User: The target is the bacterial competence protein ComFB.

Target sequence: MSELQSVHNYYERPVFNHIQENYLNVGLTENQLADMACIALNRIAPRYIRHDIDMSFYMSSEEYQEIQTRVEKAVKKAFKKVKKLDGLERT

Starting minibinder: MEELLEMLKELLETISEENVKEYIEQYIIILKELIKELKAKGQSKFIIDKVEVREEAGEELSMDPSIKYKVRRLRIYLRYAITLIEKVLAQ

Predicted starting complex, target first:
């Protein structure tokens, strides 16, 4: 098996969690939510890691809050972009 | 929560290649119960997220084909969980 398959962007998990917690009931399809996640991730400098648990072990509460704030801002901007595109498609 | 801590300590003390597959499943169950207890007590999202990452790592580990790797990583995961719970209990 290739260990390269374990490599991922750390921000995937907090972005996906934030969307699932705050944006499931805003009238977007699953495809639109996935588009929103892509837009949000492209607004955050990626951090490639293999194992979330090792990073989580060393993470401070201050670092955690900074990450959540960064994710919140990026997802909010992504949502506005997806809603604008949705409005154009319906017209 | 003290009961879950003692269960984790027992797993760490007795883990072997012969029992690791079952011990990973027990680790996952214990961490899911811990998440329930922390949420019921209104614990911070910072702490709950740390336990959720630990639970997810256990599920990922359960799928790895290597017994020796499972034993090596589960020892680390058990130490991570014990350390976190002891820190929470000391508060």
């Amino acid at each position: 098996m290739s260990e390269l398959q374990s490599v991922h962007n750390y921000y995937e998990r907090p972005v996906f969690n934030h969307i699932q917690e705050n944006y499931l009931n805003v009238g977007l399809t699953e495809n639109q939510l996935a588009d929103m996640a892509c837009i949000a991730l492209n607004r955050i400098a990626p951090r490639y890691i293999r194992h979330d648990i090792d990073m989580s072990f060393y993470m401070s509460s201050e670092e955690y809050q900074e990450i959540q704030t960064r994710v919140e801002k990026a997802v909010k901007k992504a949502f506005k972009k997806v809603k604008k595109l949705d409005g154009l498609e319906r017209t | 929560m003290e009961e879950l801590l003692e269960m984790l300590k027992e797993l760490l003390e007795t883990i072997s290649e012969e029992n690791v597959k079952e011990y990973i499943e027990q680790y996952i169950i214990i961490l899911k119960e811990l998440i329930k207890e922390l949420k019921a007590k209104g614990q911070s999202k910072f702490i709950i997220d740390k336990v959720e990452v630990r639970e997810e790592a256990g599920e990922e580990l359960s799928m790895d084909p290597s017994i020796k790797y499972k034993v090596r990583r589960l020892r680390i995961y058990l130490r991570y969980a014990i350390t976190l719970i002891e820190k929470v209990l000391a508060q």

All structures and binding effects discussed here come from computation, and none from laboratory measurement.

What happens if the binder's valine 51 is changed to alanine?

Model: This mutation is predicted to be advantageous, and the mutant becomes the template, the best design so far and the basis for further mutations. Position 51, in the binder's third helix, makes no steady contact with ComFB in either form. Alanine's stronger preference for helices may help, but the contacts don't explain the gain.

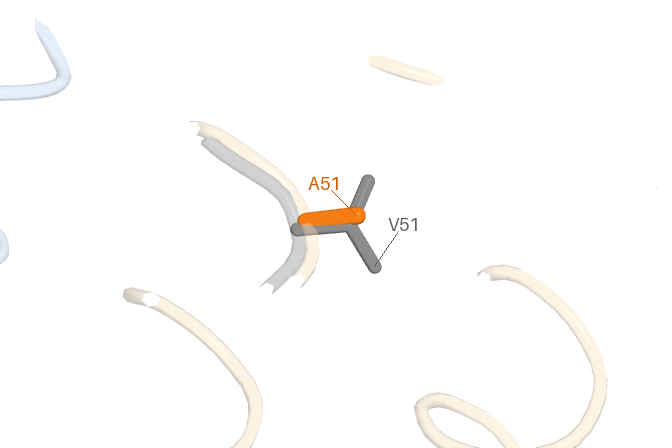
Valine 51 to alanine, with no target residue near enough to draw; close-ups show old side chains in gray, new ones in orange and target residues in blue. These views use one predicted model apiece and draw its polar contacts as dashes; the description keeps to bonds found in a majority of the models.

User: What about arginine 54 to isoleucine with tyrosine 80 to tryptophan?

Model: The pair is predicted to be severely damaging, so the template stays. The binder's Arg54, in helix 3, rests against target Ile53. Its Tyr80, in helix 4, lies against target Ile53, Asp54 and Phe57 and hydrogen-bonds to that aspartate. The mutant has no reliable bound arrangement. Tryptophan is bulkier and lacks the hydroxyl, which may matter, though either mutation could be responsible.

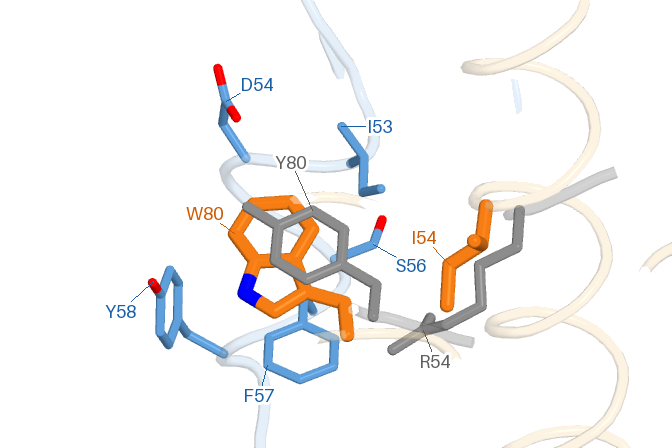
Arginine 54 to isoleucine and tyrosine 80 to tryptophan, beside target Ile53, Asp54 and Phe57.

User: And lysine 50 to aspartate?

Model: It is predicted to be very damaging and is dropped. From helix 3, Lys50 hydrogen-bonds to the backbone of target Ser56 and Met59, whereas the mutant cannot be placed with confidence. Backbone carbonyl oxygens carry partial negative charge, so a short, negatively charged side chain is probably a poor neighbor.

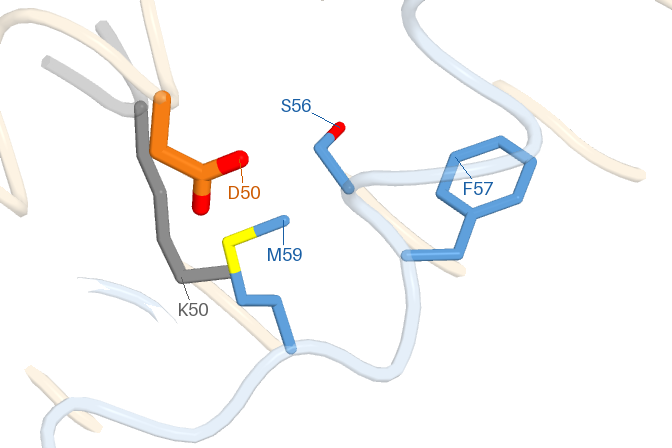
Lysine 50 to aspartate, near target Ser56, Phe57 and Met59.

User: How does aspartate 49 to valine fare?

Model: It is predicted to be highly damaging, leaving the template unchanged. The binder's Asp49, also in helix 3, forms a salt bridge with target Arg13 and leans on target Tyr64. No dependable complex emerges with valine, plausibly because it offers the arginine no opposite charge.

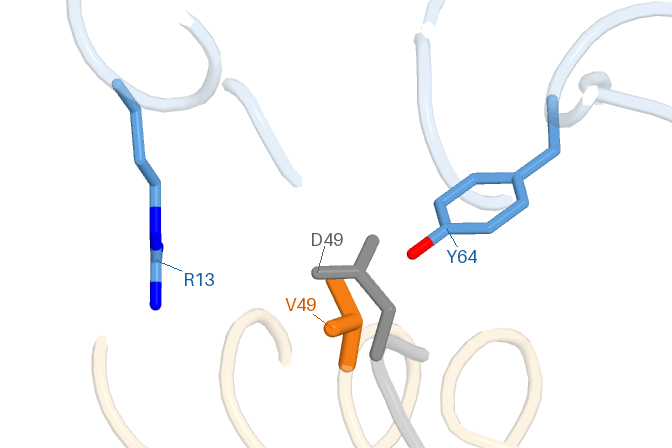
Aspartate 49 to valine, next to target Arg13 and Tyr64.

User: Suppose we combine lysine 45 to alanine with glutamate 56 to aspartate.

Model: Together they are predicted to be severely damaging, and neither is kept. In helix 3, Lys45 only grazes target Tyr64, while Glu56 makes another salt bridge to target Arg13. The mutant's placement is uncertain. Aspartate keeps the charge but is one carbon shorter and may fall short of the arginine, although the alanine could also contribute.

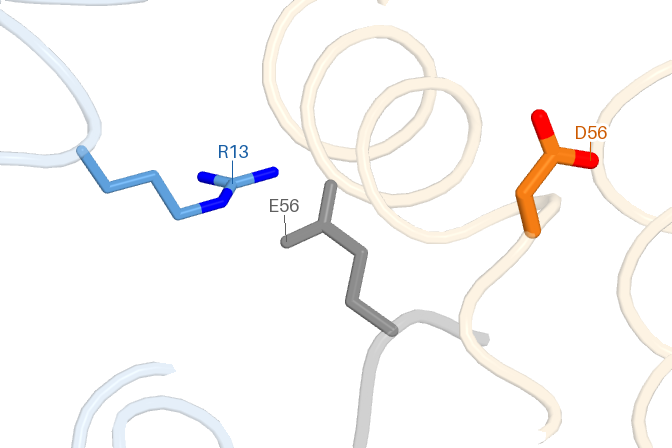
Glutamate 56 to aspartate near target Arg13, with the mutant laid onto the template's pose.

User: What do arginine 54 to glutamate and tyrosine 77 to isoleucine do?

Model: This combination is predicted to be damaging, so we keep the template. Both positions, in helices 3 and 4, touch target Ile53 before and after. Elsewhere, the binder's Asp49, Lys50 and Tyr69 gain hydrogen bonds to target Tyr64, the Phe57 backbone and His51, respectively. However, Asp49 loses its salt bridge to target Arg13, and the binder's Phe46 leaves target Met59. Those losses may outweigh the new bonds.

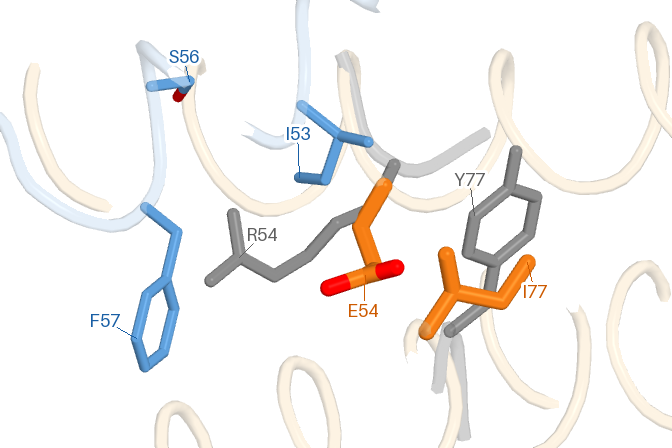
Arginine 54 to glutamate and tyrosine 77 to isoleucine, by target Ile53, Ser56 and Phe57.

User: How about phenylalanine 46 to leucine with tyrosine 69 to arginine?

Model: The two are predicted to be very damaging and are discarded. Phe46, in helix 3, spreads across target Met59, Ser60, Ser61 and Tyr64, while Tyr69, in helix 4, just brushes target His51. The mutant finds no convincing binding position. Leucine may cover that patch less well than a flat ring, but its effect cannot be separated from the arginine's.

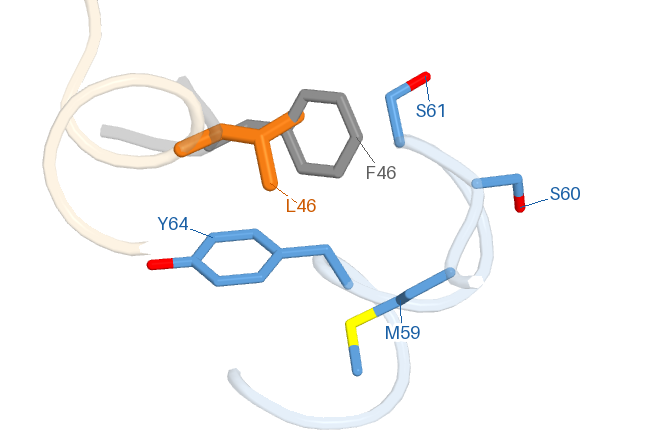
Phenylalanine 46 to leucine, facing target Met59, Ser60, Ser61 and Tyr64.

User: What comes of aspartate 64 to histidine?

Model: The mutation is predicted to be advantageous, and this mutant is the new template. The binder's Asp64 sits in a loop, close to the similarly negative target Glu3. His64 hydrogen-bonds to that glutamate instead, so the gain likely comes from replacing repulsion with attraction.

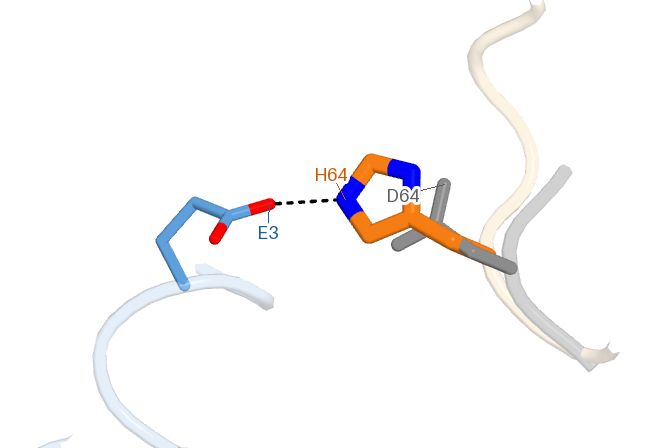
Aspartate 64 to histidine, beside target Glu3.

User: And glutamate 25 to glutamine?

Model: That is predicted to be tolerated, with essentially no change, and is not carried forward. Neither side chain at this helix 2 position has lasting contact with ComFB, which may be why removing the charge matters little.

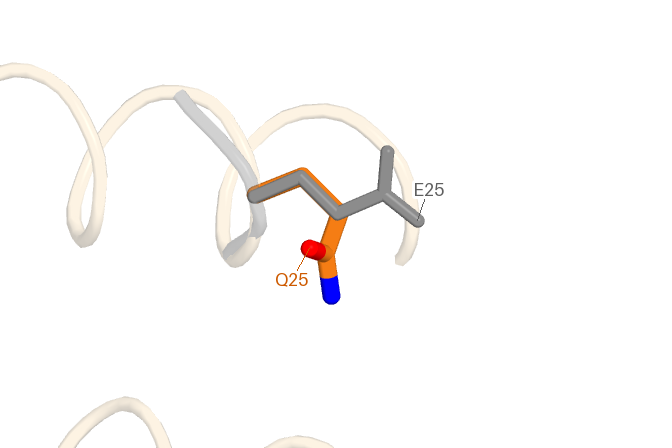
Glutamate 25 to glutamine, with no target residue close enough to show.

User: What is the effect of valine 53 to phenylalanine?

Model: It is predicted to be highly damaging, and valine stays. The binder's Val53, in helix 3, nestles against target Asp52, Ile53 and Ser56. With phenylalanine, the model gives no trustworthy complex. The ring is probably too large for that space and holds the surfaces apart.

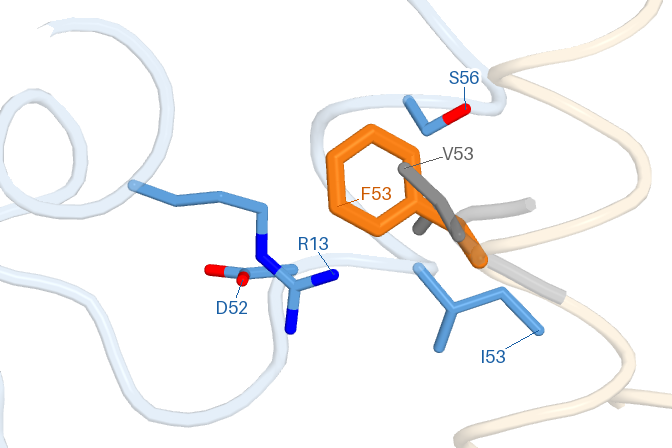
Valine 53 to phenylalanine, among target Arg13, Asp52, Ile53 and Ser56.

User: What if glutamate 22 to glutamine accompanies tyrosine 77 to histidine?

Model: The double mutant is predicted to be advantageous, and both mutations enter the template. Position 22, in helix 2, has no steady target contact either way. His77 rests on target Ile53 as the tyrosine does, while the binder's Arg54 and Ala57 lose their packing against that residue. These contacts offer no clear explanation, and neither mutation can be credited alone.

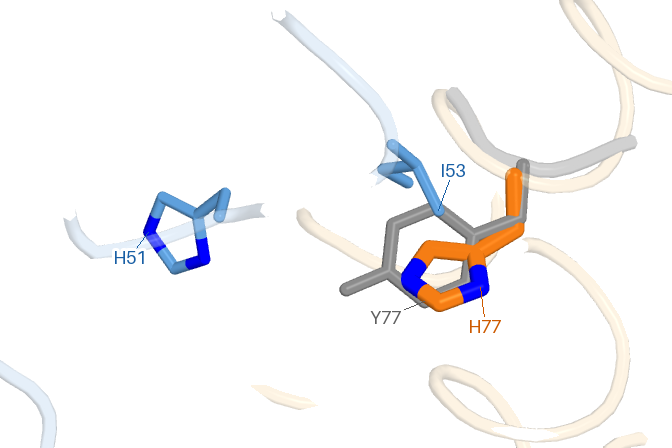
Tyrosine 77 to histidine, near target His51 and Ile53.

User: How do arginine 54 to phenylalanine and alanine 57 to serine turn out?

Model: They are predicted to be advantageous, giving a new template. In helix 3, Arg54 hydrogen-bonds to target Ser56, and Ala57 scarcely reaches target Ile53. In the mutant, Phe54 lies against target Ile53 and Phe57, and Ser57 sits against that same isoleucine. The binder's Lys50 adds a hydrogen bond to the target's Phe57 backbone and its Tyr80 reaches target Tyr58, though its Val53 slips off target Ile53. Better coverage of this hydrophobic patch is a likely reason, with the credit belonging to the pair.

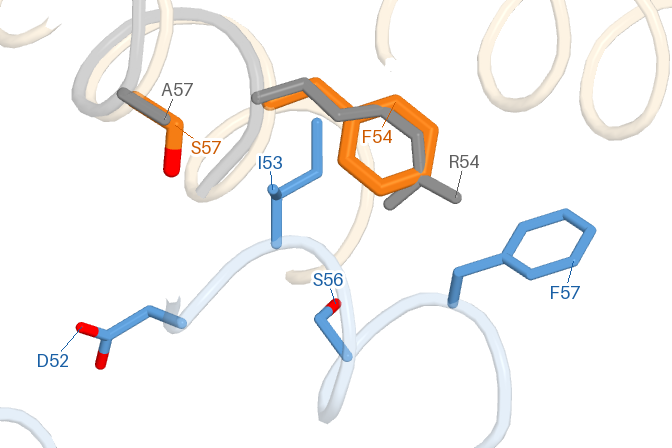
Arginine 54 to phenylalanine and alanine 57 to serine, around target Ile53, Ser56 and Phe57.

User: Consider phenylalanine 46 to tyrosine with lysine 50 to methionine.

Model: This pair is predicted to be tolerated, but brings no clear gain and is not adopted. Tyr46 keeps the ring's contacts with target Met59, Ser60, Ser61 and Tyr64 and adds a hydrogen bond to the Met59 backbone. Met50 gives up lysine's backbone bonds to target Ser56, Phe57 and Met59, only skimming the first two. The binder's Val53 regains target Ile53. Gains and losses may cancel, and the lysine's bonds appear dispensable in this pairing.

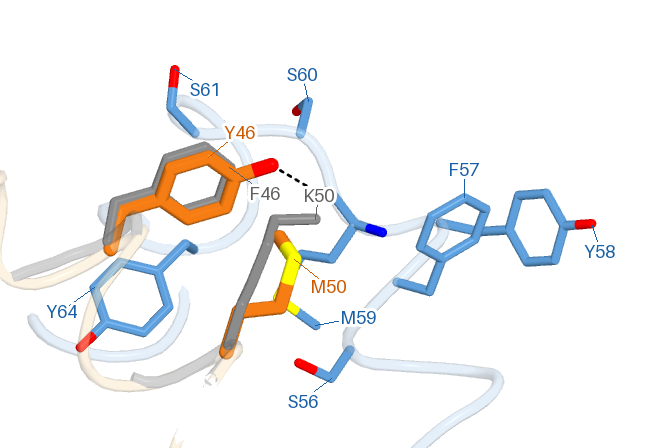
Phenylalanine 46 to tyrosine and lysine 50 to methionine, along target Ser56, Phe57, Met59 and Tyr64.

User: What about tyrosine 80 to arginine?

Model: This one is predicted to be severely damaging, so tyrosine remains. Tyr80 contacts target Ile53, Asp54, Phe57 and Tyr58 and hydrogen-bonds to the aspartate. Arg80 forms a salt bridge with that aspartate and still touches Phe57, but loses Ile53 and Tyr58. The binder's Lys50 also loses its bond to the target's Ser56 backbone. A salt bridge apparently cannot replace the fit of the tyrosine ring.

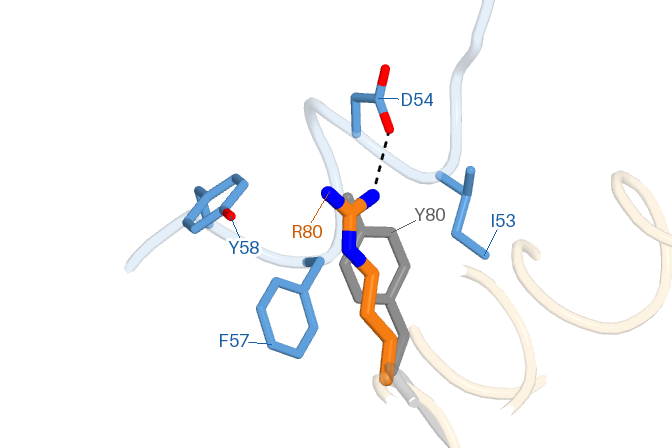
Tyrosine 80 to arginine, against target Ile53, Asp54, Phe57 and Tyr58.

User: And lysine 45 to arginine?

Model: It is predicted to be tolerated, changing little, and the template keeps lysine. Lys45 has only a glancing contact with target Tyr64, whereas Arg45 forms a salt bridge with target Glu21. The bridge probably lies at the interface's edge, where competing water limits its value.

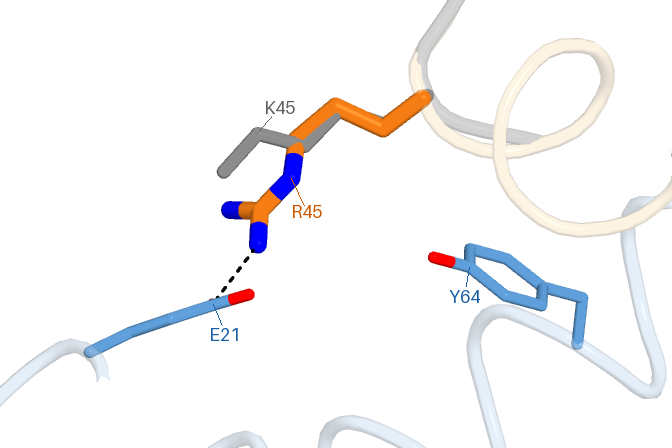
Lysine 45 to arginine, with target Glu21 and Tyr64.

User: What does phenylalanine 54 to tryptophan do?

Model: The mutation is predicted to be damaging and is set aside. Trp54 retains the contacts with target Ile53 and Phe57 and adds a hydrogen bond to target Ser56, but the binder's Tyr80 loses touch with target Tyr58. The larger ring may disturb neighboring packing by more than the bond repays.

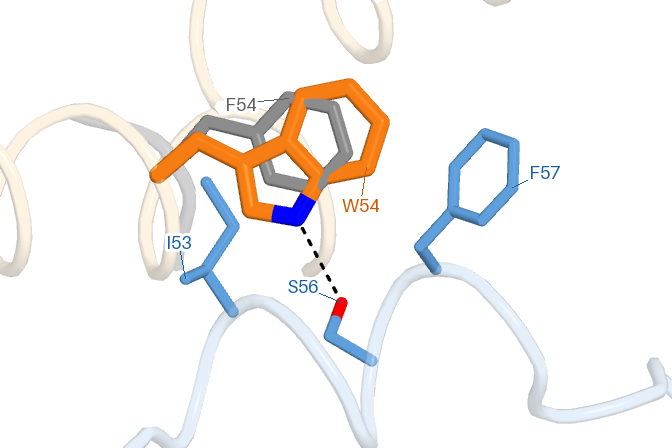
Phenylalanine 54 to tryptophan, beside target Ile53, Ser56 and Phe57.

User: How does lysine 45 to phenylalanine fare with tyrosine 80 to histidine?

Model: The mutant is predicted to be highly damaging, and the template stands. Phe45 rests on target Gln68, replacing lysine's faint contact with target Tyr64. His80 still touches target Ile53 and Phe57 and hydrogen-bonds to target Asp54, but no longer packs against that aspartate or target Tyr58. The smaller ring may fill the site poorly, though Phe45 could share the blame.

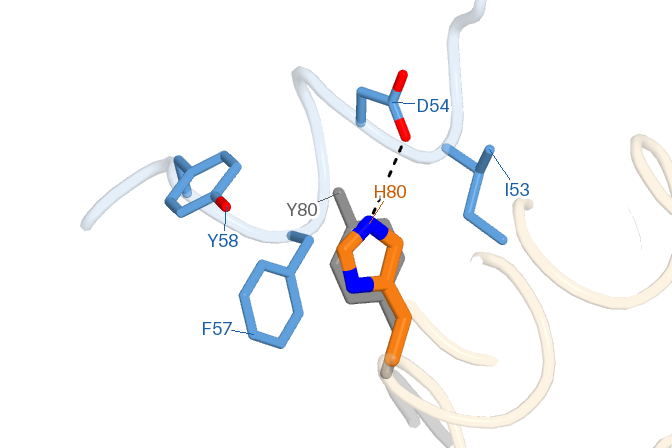
Tyrosine 80 to histidine, near target Ile53, Asp54, Phe57 and Tyr58.

User: Which design is best overall, and what does ComFB want from a binder?

Model: The best is the current template, which carries Gln22, Ala51, Phe54, Ser57, His64 and His77. It is predicted to be far better than the starting design, with a confidently modelled interface.

Final sequence: MEELLEMLKELLETISEENVKQYIEQYIIILKELIKELKAKGQSKFIIDKAEVFEESGEELSMHPSIKYKVRRLRIHLRYAITLIEKVLAQ

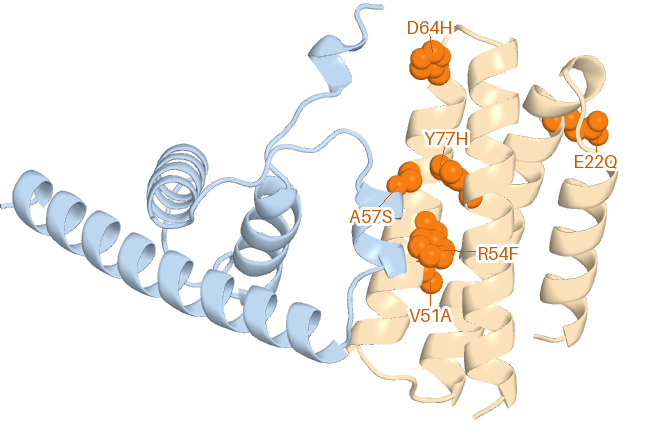
The final complex, with ComFB in pale blue, the binder in pale orange and side chains that differ from the start as orange spheres.

The predictions favor a binder whose third and fourth helices enclose target Ile53 and Phe57. Binder Phe54 and Tyr80 contact both, supported by Ser57 and His77 on the isoleucine and Thr83 on the phenylalanine. Tyrosine suits position 80 by combining broad packing with a hydrogen bond to target Asp54, which also pairs with binder Arg73.

Along helix 3, they favor an aromatic ring at 46, a compact side chain at 53, and acidic Asp49 and Glu56 facing target Arg13. Lysine suits position 50 beside the target's backbone, although methionine is tolerated alongside binder Tyr46. In the loop, position 64 does better with a hydrogen-bonding partner for target Glu3 than with a like charge.

The predictions argue against aspartate at binder position 50, valine at 49, a large ring at 53, tryptophan in place of Phe54 and replacing Tyr80. They also suggest avoiding any trade of close packing for an extra hydrogen bond or salt bridge.